Reshaping a nanobody against a DUF1828 protein

The surface this nanobody covers is a patchwork of loops, helices and strands, with hydrophobic side chains set among many acidic ones. It belongs to a DUF1828 domain-containing protein from Oscillatoriales. All structures here are modeled, so every effect on binding is a prediction and not a measurement.

Target sequence: MSSNPRFEIKLKERNLENIAPPPDDPLGELSDFELGIRKFCYEYDRQVSVRVSHEEYLVFLDPDICLIIEDDLPKLIAEIEKGQAIELKFAESCWIIIKLVPNGNGIKCYLREFGYSTDEKLVFLNKQQVLDELRGFLIELMDMAVNLGYIRLEDKNDFIKPAFSDSRVLV

Starting nanobody: DVQLQASGGGSVQAGGSLRLSCVASQNISTFRTLGWYRQVPGSQRERVALITSKRTFYAGSVEGRFTISRDNAKNSIYLQMNNLKPEDSAVYYCRAFRRTEYWGQGTQVTVSS

A model of the two together, with the target as the first chain:
Amino acid sequence: MSSNPRFEIKLKERNLENIAPPPDDPLGELSDFELGIRKFCYEYDRQVSVRVSHEEYLVFLDPDICLIIEDDLPKLIAEIEKGQAIELKFAESCWIIIKLVPNGNGIKCYLREFGYSTDEKLVFLNKQQVLDELRGFLIELMDMAVNLGYIRLEDKNDFIKPAFSDSRVLV
Amino acid sequence: DVQLQASGGGSVQAGGSLRLSCVASQNISTFRTLGWYRQVPGSQRERVALITSKRTFYAGSVEGRFTISRDNAKNSIYLQMNNLKPEDSAVYYCRAFRRTEYWGQGTQVTVSS
Repeated sequence: MSSNPRFEIKLKERNLENIAPPPDDPLGELSDFELGIRKFCYEYDRQVSVRVSHEEYLVFLDPDICLIIEDDLPKLIAEIEKGQAIELKFAESCWIIIKLVPNGNGIKCYLREFGYSTDEKLVFLNKQQVLDELRGFLIELMDMAVNLGYIRLEDKNDFIKPAFSDSRVLV
Repeated sequence: DVQLQASGGGSVQAGGSLRLSCVASQNISTFRTLGWYRQVPGSQRERVALITSKRTFYAGSVEGRFTISRDNAKNSIYLQMNNLKPEDSAVYYCRAFRRTEYWGQGTQVTVSS
């Protein structure tokens, strides 16, 4: 039982009624991996709960999480480990930015909404808890994408490698 | 390369309506998000409305008054603007995003009291 502020990011269950054709790449701008991730996010299309302390944001795999993966989520995780600030941007659909600023064993988390003049909210988080949550979510998504046939295991393993200071979890 | 052509702007009295159109040079079903932004001189562009293949999103100041829609067969997105107010006056830009973003040239909307 924890009374400390937490960062959580969880897939949610959702039934989908209408499905347009999946993304394509007529210009050849995307790698097979990038296109596979877009198709996975589009077709699996779940809501995602992002919680910071008592603030909860409901976003979507497509486009929100997909864009974060394309912004190289494993590298963002590595930057947190190194003590560098990063931003999780949900600016394409819900206009929320979560800025994570490591400070020793903690993280200063700034919550900001685009499109309005709103004050930033500041929450103090545990650095290791944030890393564990992001790493767990990354692995969960990538494993699903492999198991459902959207990306190759080799490509997943190469992609996630920067997120782990010890590669013991790569399989 | 992708070109976007915005049109449908004009002058209207407060309480009136306008419909903006944006025609893409490519199949719009390949874009992740499409949307309308607006800009008043001296300010940053602000998001007005976004549409994906499945969902729409609106700025709070326009929700209930504006409706974004798409017609994949015509490679077009639209912004229906009802109950216009003087503060809606701006240059409206369409935007398409796939891997990089593409912008239309803008269309002026002027709402007089």

Numbering is sequential along each chain and follows no antibody scheme. The binder's CDR2 loop lies over target Tyr42, Asp45 and Phe60, while CDR1 and CDR3 meet target Leu67 and several glutamates. Each variant is built on, and compared with, the current lead, initially this starting nanobody.

What does Ser53Tyr + Phe97Ile do to the binder?

Result: Predicted affinity is about level, and the starting design stays. Tyr53 keeps serine's contact with target Tyr42, adds Pro23 and hydrogen-bonds to Arg38. However, Ile97 loses target Leu67, and binder Thr33 loses its hydrogen bond to target Glu92, so gains and losses may cancel.

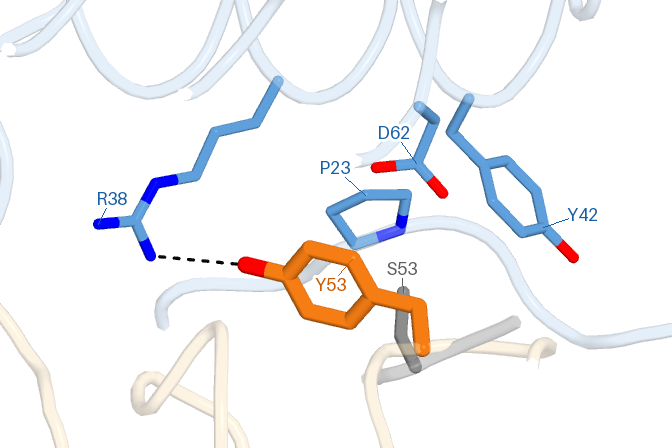
Ser53Tyr is overlaid with the old side chain gray, the new one orange, and target Pro23, Arg38 and Tyr42 blue. The close-ups each come from a single predicted structure, whose polar contacts are dashed; the text follows the consensus of the predictions, so the two can differ.

How does Arg95Tyr + Arg98Trp fare in CDR3?

Result: Computed binding is essentially unchanged, and neither substitution is kept. Tyr95 replaces a salt bridge to target Glu92 with a hydrogen bond. Trp98 gives up the bridge to target Glu29 but lies against Asp25, Leu27, Leu30 and Arg38, which may compensate.

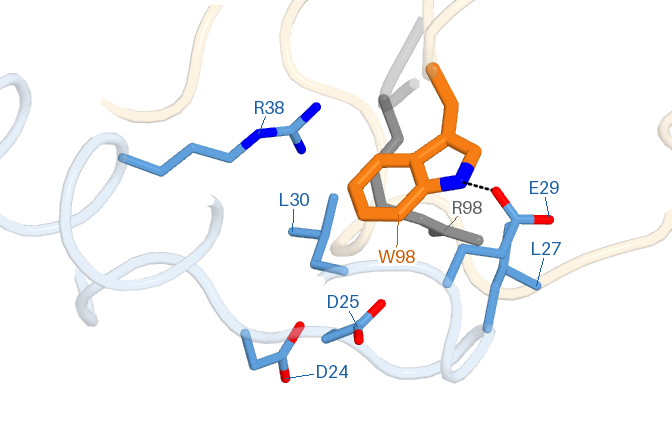
Arg98Trp appears with target Asp25, Leu27, Glu29, Leu30 and Arg38.

What follows from Ser53Met + Arg55His in CDR2?

Result: Predicted affinity rises, making this the current lead. Met53 offers target Tyr42 a more hydrophobic partner. His55 stays against target Phe60 and trades a salt bridge with Asp45 for a hydrogen bond, while removing a positive charge near target Arg14. Either change could outweigh the few packing contacts lost elsewhere.

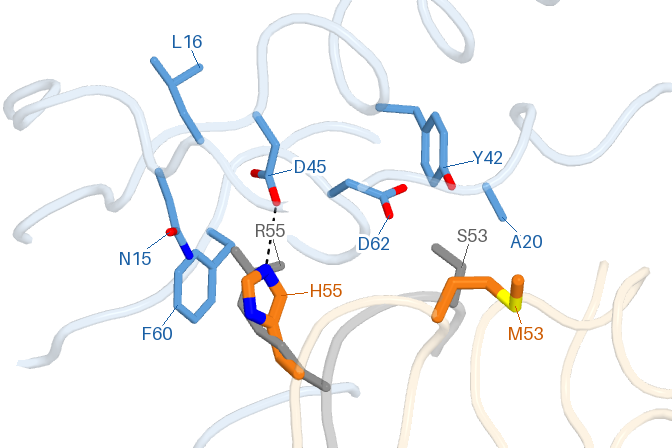
Ser53Met and Arg55His are shown with target Tyr42, Asp45 and Phe60.

What happens with Lys54Gly + Arg98Gly?

Result: Computed binding goes down sharply, and the variant cannot be placed reliably on the target. In the current lead, Lys54 touches target Ile19, bonds to the Tyr42 backbone and pairs with Asp45, whereas Arg98 has no steady partner. Losing the lysine is the likelier cause, though glycines may also loosen both loops.

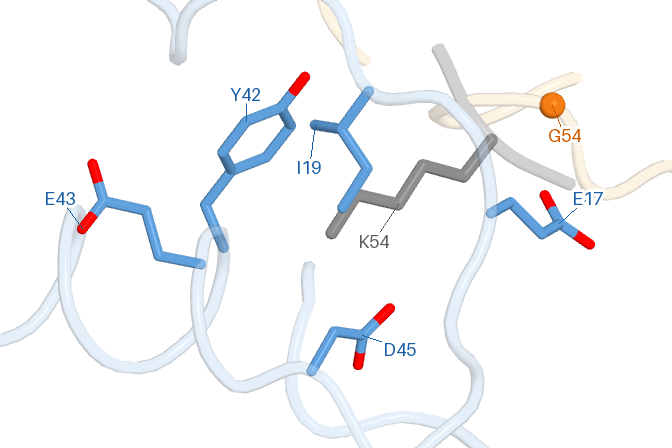
Lys54Gly is laid onto the earlier pose beside target Ile19, Tyr42 and Asp45.

How does Phe57Leu + Phe97Leu compare?

Result: The pair is disfavored by the calculation. Leu97 retains target Leu67 and Glu92, but Leu57 in CDR2 holds only Ser93 and loses Phe60. Binder His55 also loses its bond to target Asp45, suggesting that CDR2 sits less well without the ring.

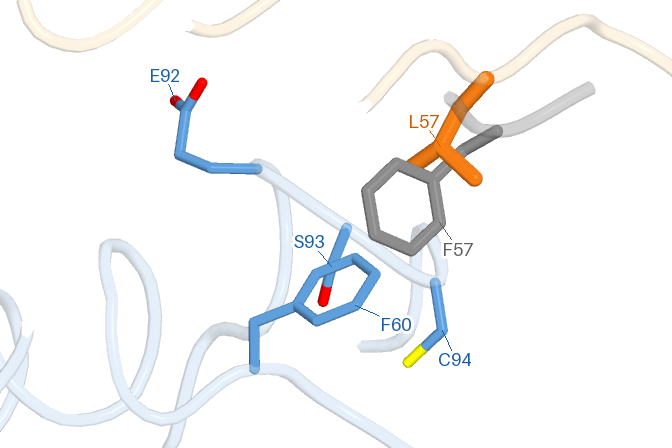
Phe57Leu is drawn with target Phe60 and Ser93.

What is the effect of Arg32Ser + Phe57Tyr?

Result: Predicted affinity falls steeply, with no dependable model of the complex. Serine in CDR1 is probably too short to replace arginine against target Leu67 and cannot form its salt bridge to Glu70. Tyr57 merely adds a hydroxyl, although its effect is not isolated.

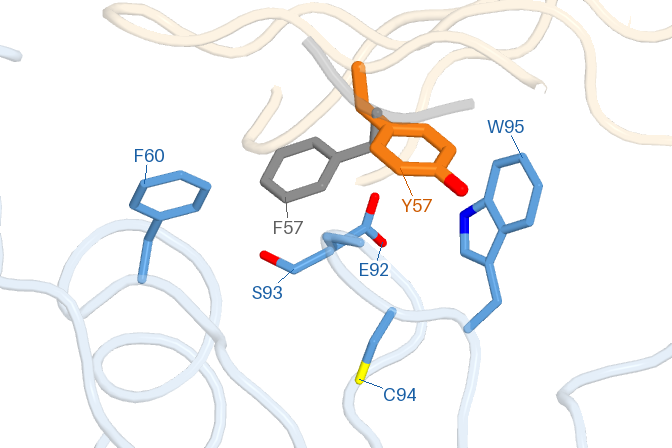
Phe57Tyr appears beside target Phe60, Ser93 and Trp95.

Where does Thr30Arg + Arg32Glu + Arg95Gln take the design?

Result: It is strongly disfavored by the calculation, and its placement is uncertain. Binder Thr30 has no stable contact to lose, but Arg32 and Arg95 pair with target Glu70 and Glu92. Removing both bridges and putting an acid near Glu70 plausibly suits this surface poorly.

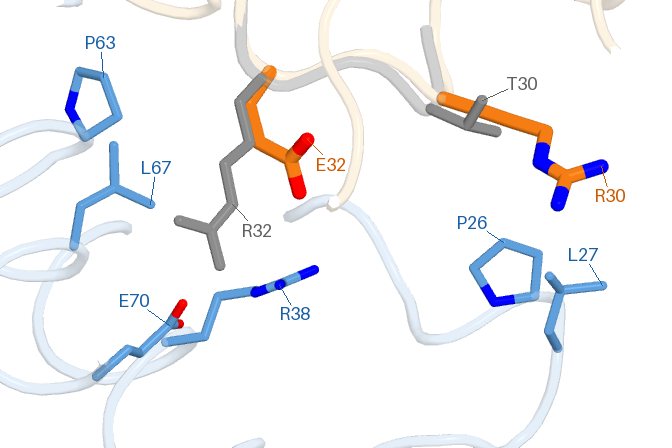
Thr30Arg and Arg32Glu are superimposed on the earlier pose near target Pro26, Arg38 and Glu70.

What comes of Phe57Leu + Phe97Trp + Arg98Asn?

Result: Computed binding goes down a long way, leaving no trustworthy pose. Leu57 may again miss target Phe60, and tryptophan may crowd the site where binder Phe97 meets target Leu67 and Glu92. Asn98 replaces a residue without a regular partner.

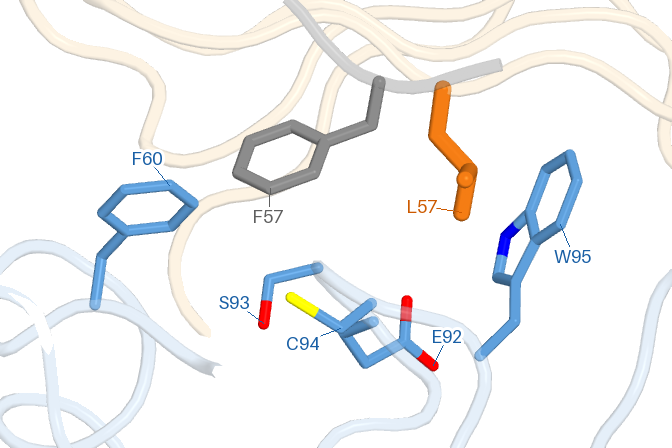
Target Phe60, Glu92 and Ser93 accompany Phe57Leu.

How does the binder respond to Met53Asp + Phe57Leu?

Result: Predicted affinity falls, and the new contacts cannot be read with confidence. Aspartate puts a charge where methionine lies against target Tyr42, while leucine removes the ring beside target Phe60. Both could erode hydrophobic packing.

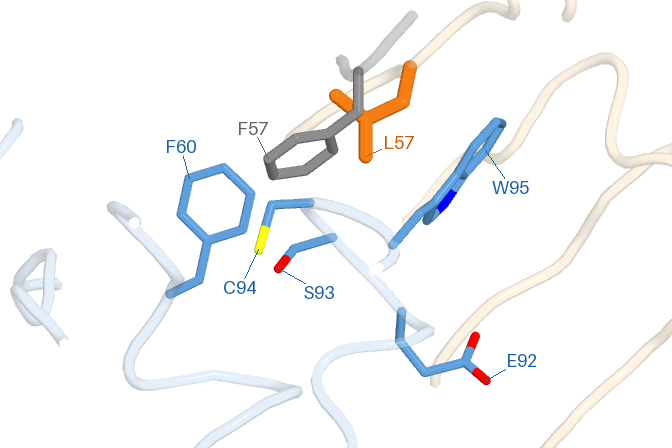
Phe57Leu is seen with target Phe60, Ser93 and Cys94.

What about Thr52Phe + Phe57Tyr + Arg99His?

Result: The calculation heavily disfavors this variant and settles on no clear pose. Phenylalanine may be too bulky where binder Thr52 touches target Pro63. Histidine, being mostly neutral, is also unlikely to preserve the salt bridge from position 99 to target Glu34.

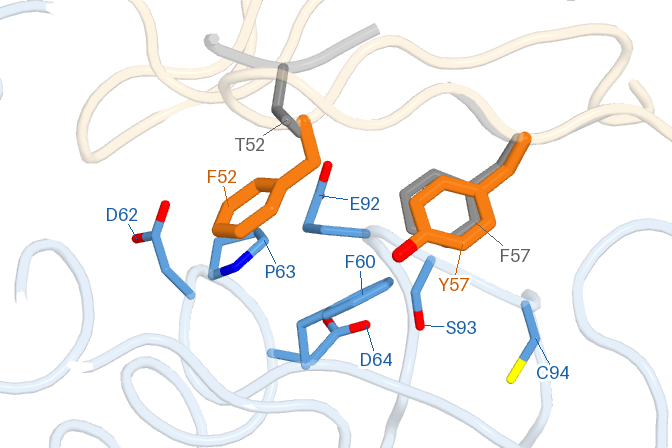
Thr52Phe and Phe57Tyr are placed on the earlier pose with target Phe60, Pro63 and Ser93.

Which way does Arg32Tyr + Met53Ile + Phe97Asn move the prediction?

Result: Computed binding goes down markedly, and no reliable complex emerges. The variant removes the bridge to target Glu70, puts a branched residue at Tyr42 and replaces a ring against Leu67 with a small polar group. Their shares of the loss cannot be separated.

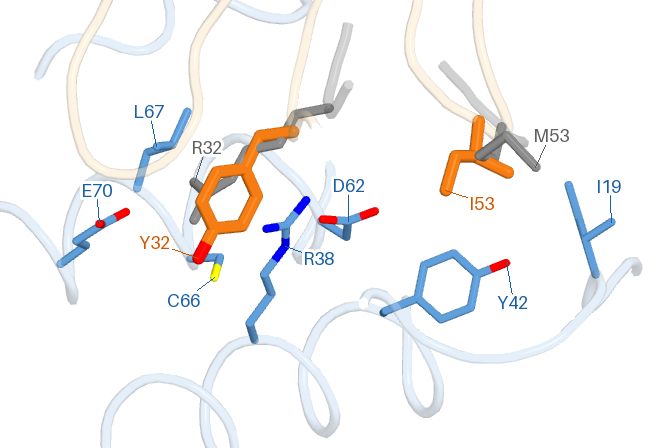
Arg32Tyr and Met53Ile are shown with target Arg38, Tyr42, Leu67 and Glu70.

What does Met53Leu + Phe57Tyr + Arg98Asn bring?

Result: This set is favored by the calculation and becomes the current lead. Leu53 keeps target Tyr42, and Tyr57 keeps Phe60 and Ser93. Unlike the arginine it replaces, Asn98 hydrogen-bonds to target Glu29 and Arg38, while binder Val2 and Gln26 gain contact with target Leu27. These additions may explain the gain, despite the loss of binder His55's bond to target Asp45.

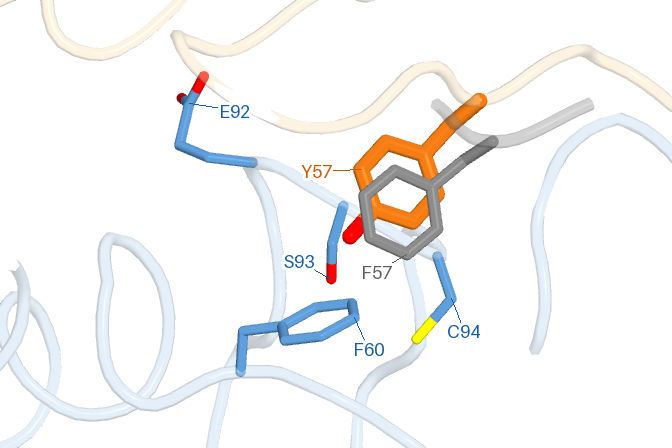
Phe57Tyr is drawn alongside target Phe60, Glu92 and Ser93.

How does Asn98Ile + Tyr102Phe turn out?

Result: Predicted affinity falls substantially. Ile98 only grazes target Arg38, losing asparagine's hydrogen bonds, and Phe102 lacks the hydroxyl through which tyrosine bonds to target Glu29. This charged patch appears to need polar partners from CDR3.

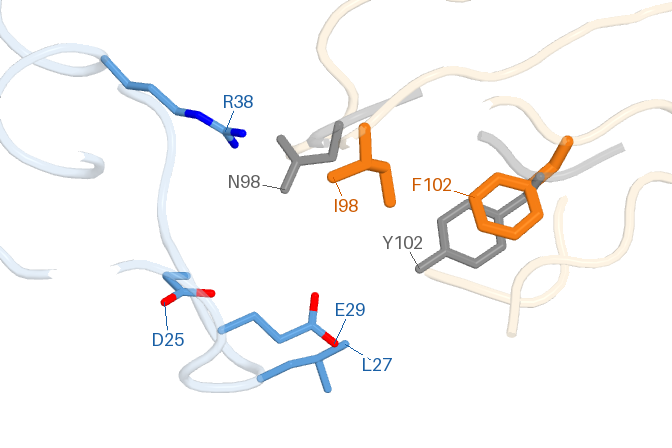
Asn98Ile and Tyr102Phe appear with target Asp25, Glu29 and Arg38.

What changes with Arg32Tyr + Asn98Arg?

Result: Computed binding goes down. Tyr32 adds contact with target Cys66 and a hydrogen bond to Asp62, while Arg98 forms a salt bridge with target Glu29. These gains may not repay the lost bridge to target Glu70 and the departure of binder Val2 and Gln26 from target Leu27.

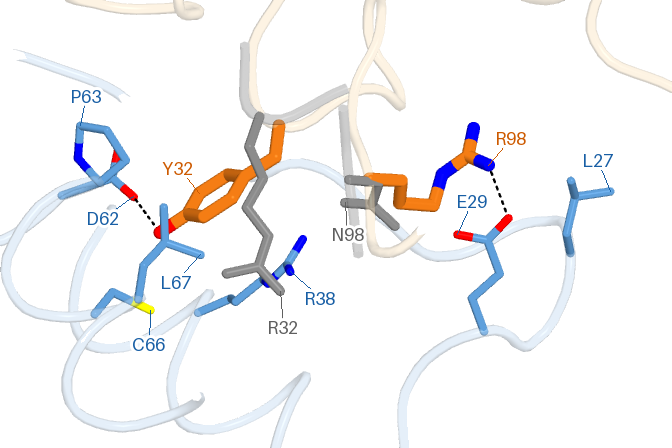
Arg32Tyr and Asn98Arg are seen with target Glu29, Arg38, Asp62 and Cys66.

How is Thr52Ser + Lys54Arg + Arg99Lys judged?

Result: Computed binding goes up, and all three substitutions carry forward. Ser52 still touches target Pro63. Arg54 preserves lysine's links to target Tyr42 and Asp45 and also bonds to the Glu17 backbone, a plausible benefit of its broader charged tip. Lys99 keeps the bridge to target Glu34 but loses those to Glu70 and Asp71. Elsewhere, the backbones of binder Thr30 and Phe31 bond to target Arg38, and binder His55 regains target Asp45.

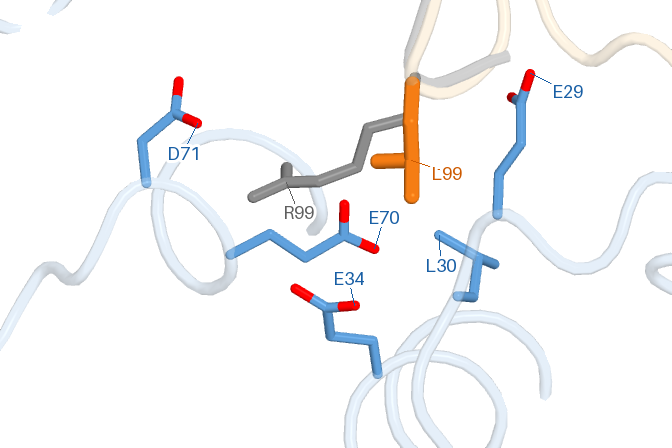
Arg99Leu is laid onto the earlier pose near target Glu34, Glu70 and Asp71.

Correction of order: the variant with Arg95Leu + Arg99Leu comes before the one just described, and is built on the earlier lead that still carries Thr52, Lys54 and Arg99. How does it compare with that lead?

Result: Predicted affinity falls sharply, with no credible pose, and neither substitution is kept. Leucines cannot replace the salt bridges from binder Arg95 to target Glu92 or from binder Arg99 to target Glu34, Glu70 and Asp71. By contrast, Thr52Ser + Lys54Arg + Arg99Lys, the current lead, keeps a positive charge at both positions.

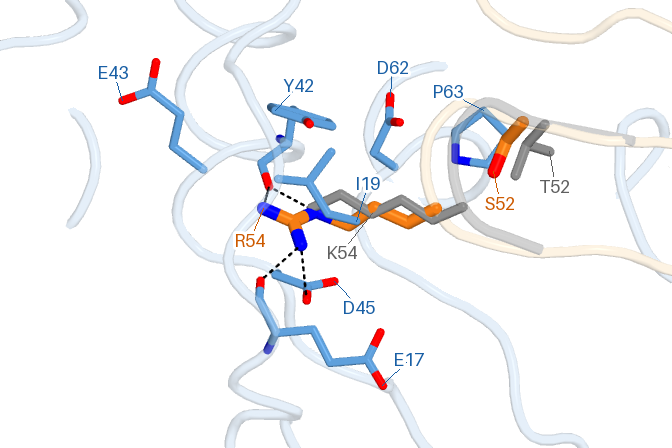
Thr52Ser and Lys54Arg are shown with target Glu17, Tyr42, Asp45 and Pro63.

What does Arg32Ile + Asn98Arg do to the current lead?

Result: Predicted affinity rises, and both substitutions are kept. Ile32 gives up the bridge to target Glu70 but adds Pro63 and Cys66 to its contacts with Arg38 and Leu67. Arg98 turns hydrogen bonds with target Asp25 and Glu29 into salt bridges. Since Arg98 also occurs in the disfavored Tyr32 variant, isoleucine may fit this patch better, although the two backgrounds differ.

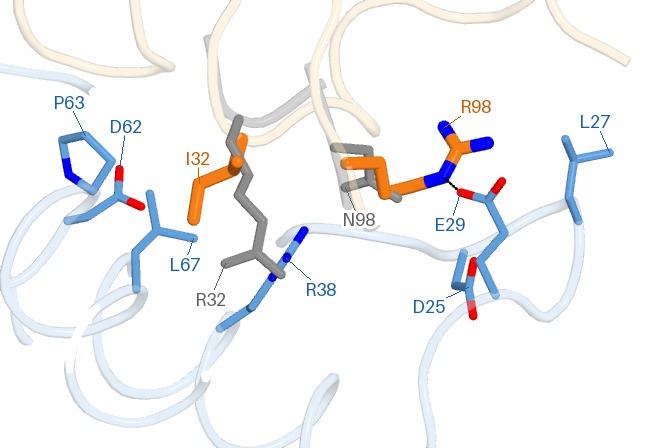
Arg32Ile and Asn98Arg are drawn with target Asp25, Glu29, Pro63 and Leu67.

The best design overall carries Arg32Ile + Thr52Ser + Ser53Leu + Lys54Arg + Arg55His + Phe57Tyr + Arg99Lys, with position 98 back at arginine. Its predicted affinity is far above that of the start.

Final nanobody: DVQLQASGGGSVQAGGSLRLSCVASQNISTFITLGWYRQVPGSQRERVALISLRHTYYAGSVEGRFTISRDNAKNSIYLQMNNLKPEDSAVYYCRAFRKTEYWGQGTQVTVSS

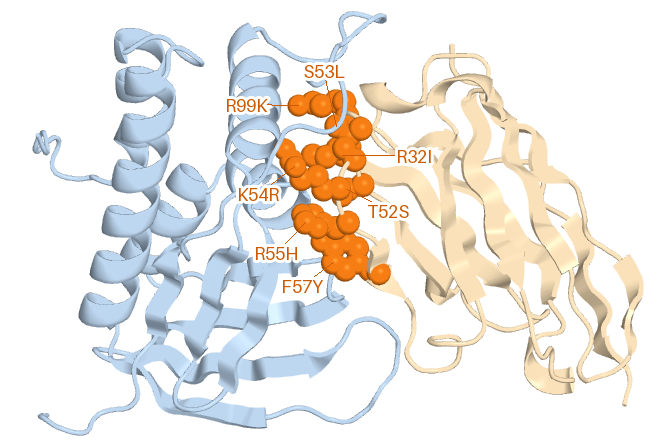
The final complex shows the target in pale blue, the binder in pale orange and the side chains that differ from the start as orange spheres.

The predictions favor a binder that meets this target's acids with positive side chains: position 54 for target Asp45, 95 for Glu92 and 99 for Glu34. Around target Glu29, they favor arginine or asparagine at binder position 98 and tyrosine at 102. For packing, they favor binder Ile32 and Phe97 against target Leu67, a small residue at 52 beside target Pro63, leucine or methionine at 53 on target Tyr42, and His55 and an aromatic residue at 57 along target Phe60 and Ser93.

Because the substitutions come in groups, these preferences are inferences. The calculation disfavors combinations that strip the side chain from binder position 54, add bulk at 52, put an acid at 32 or 53, or place leucine at 57. It also disfavors removing the charges at 95 and 99 together, or the polar groups at 98 and 102 together.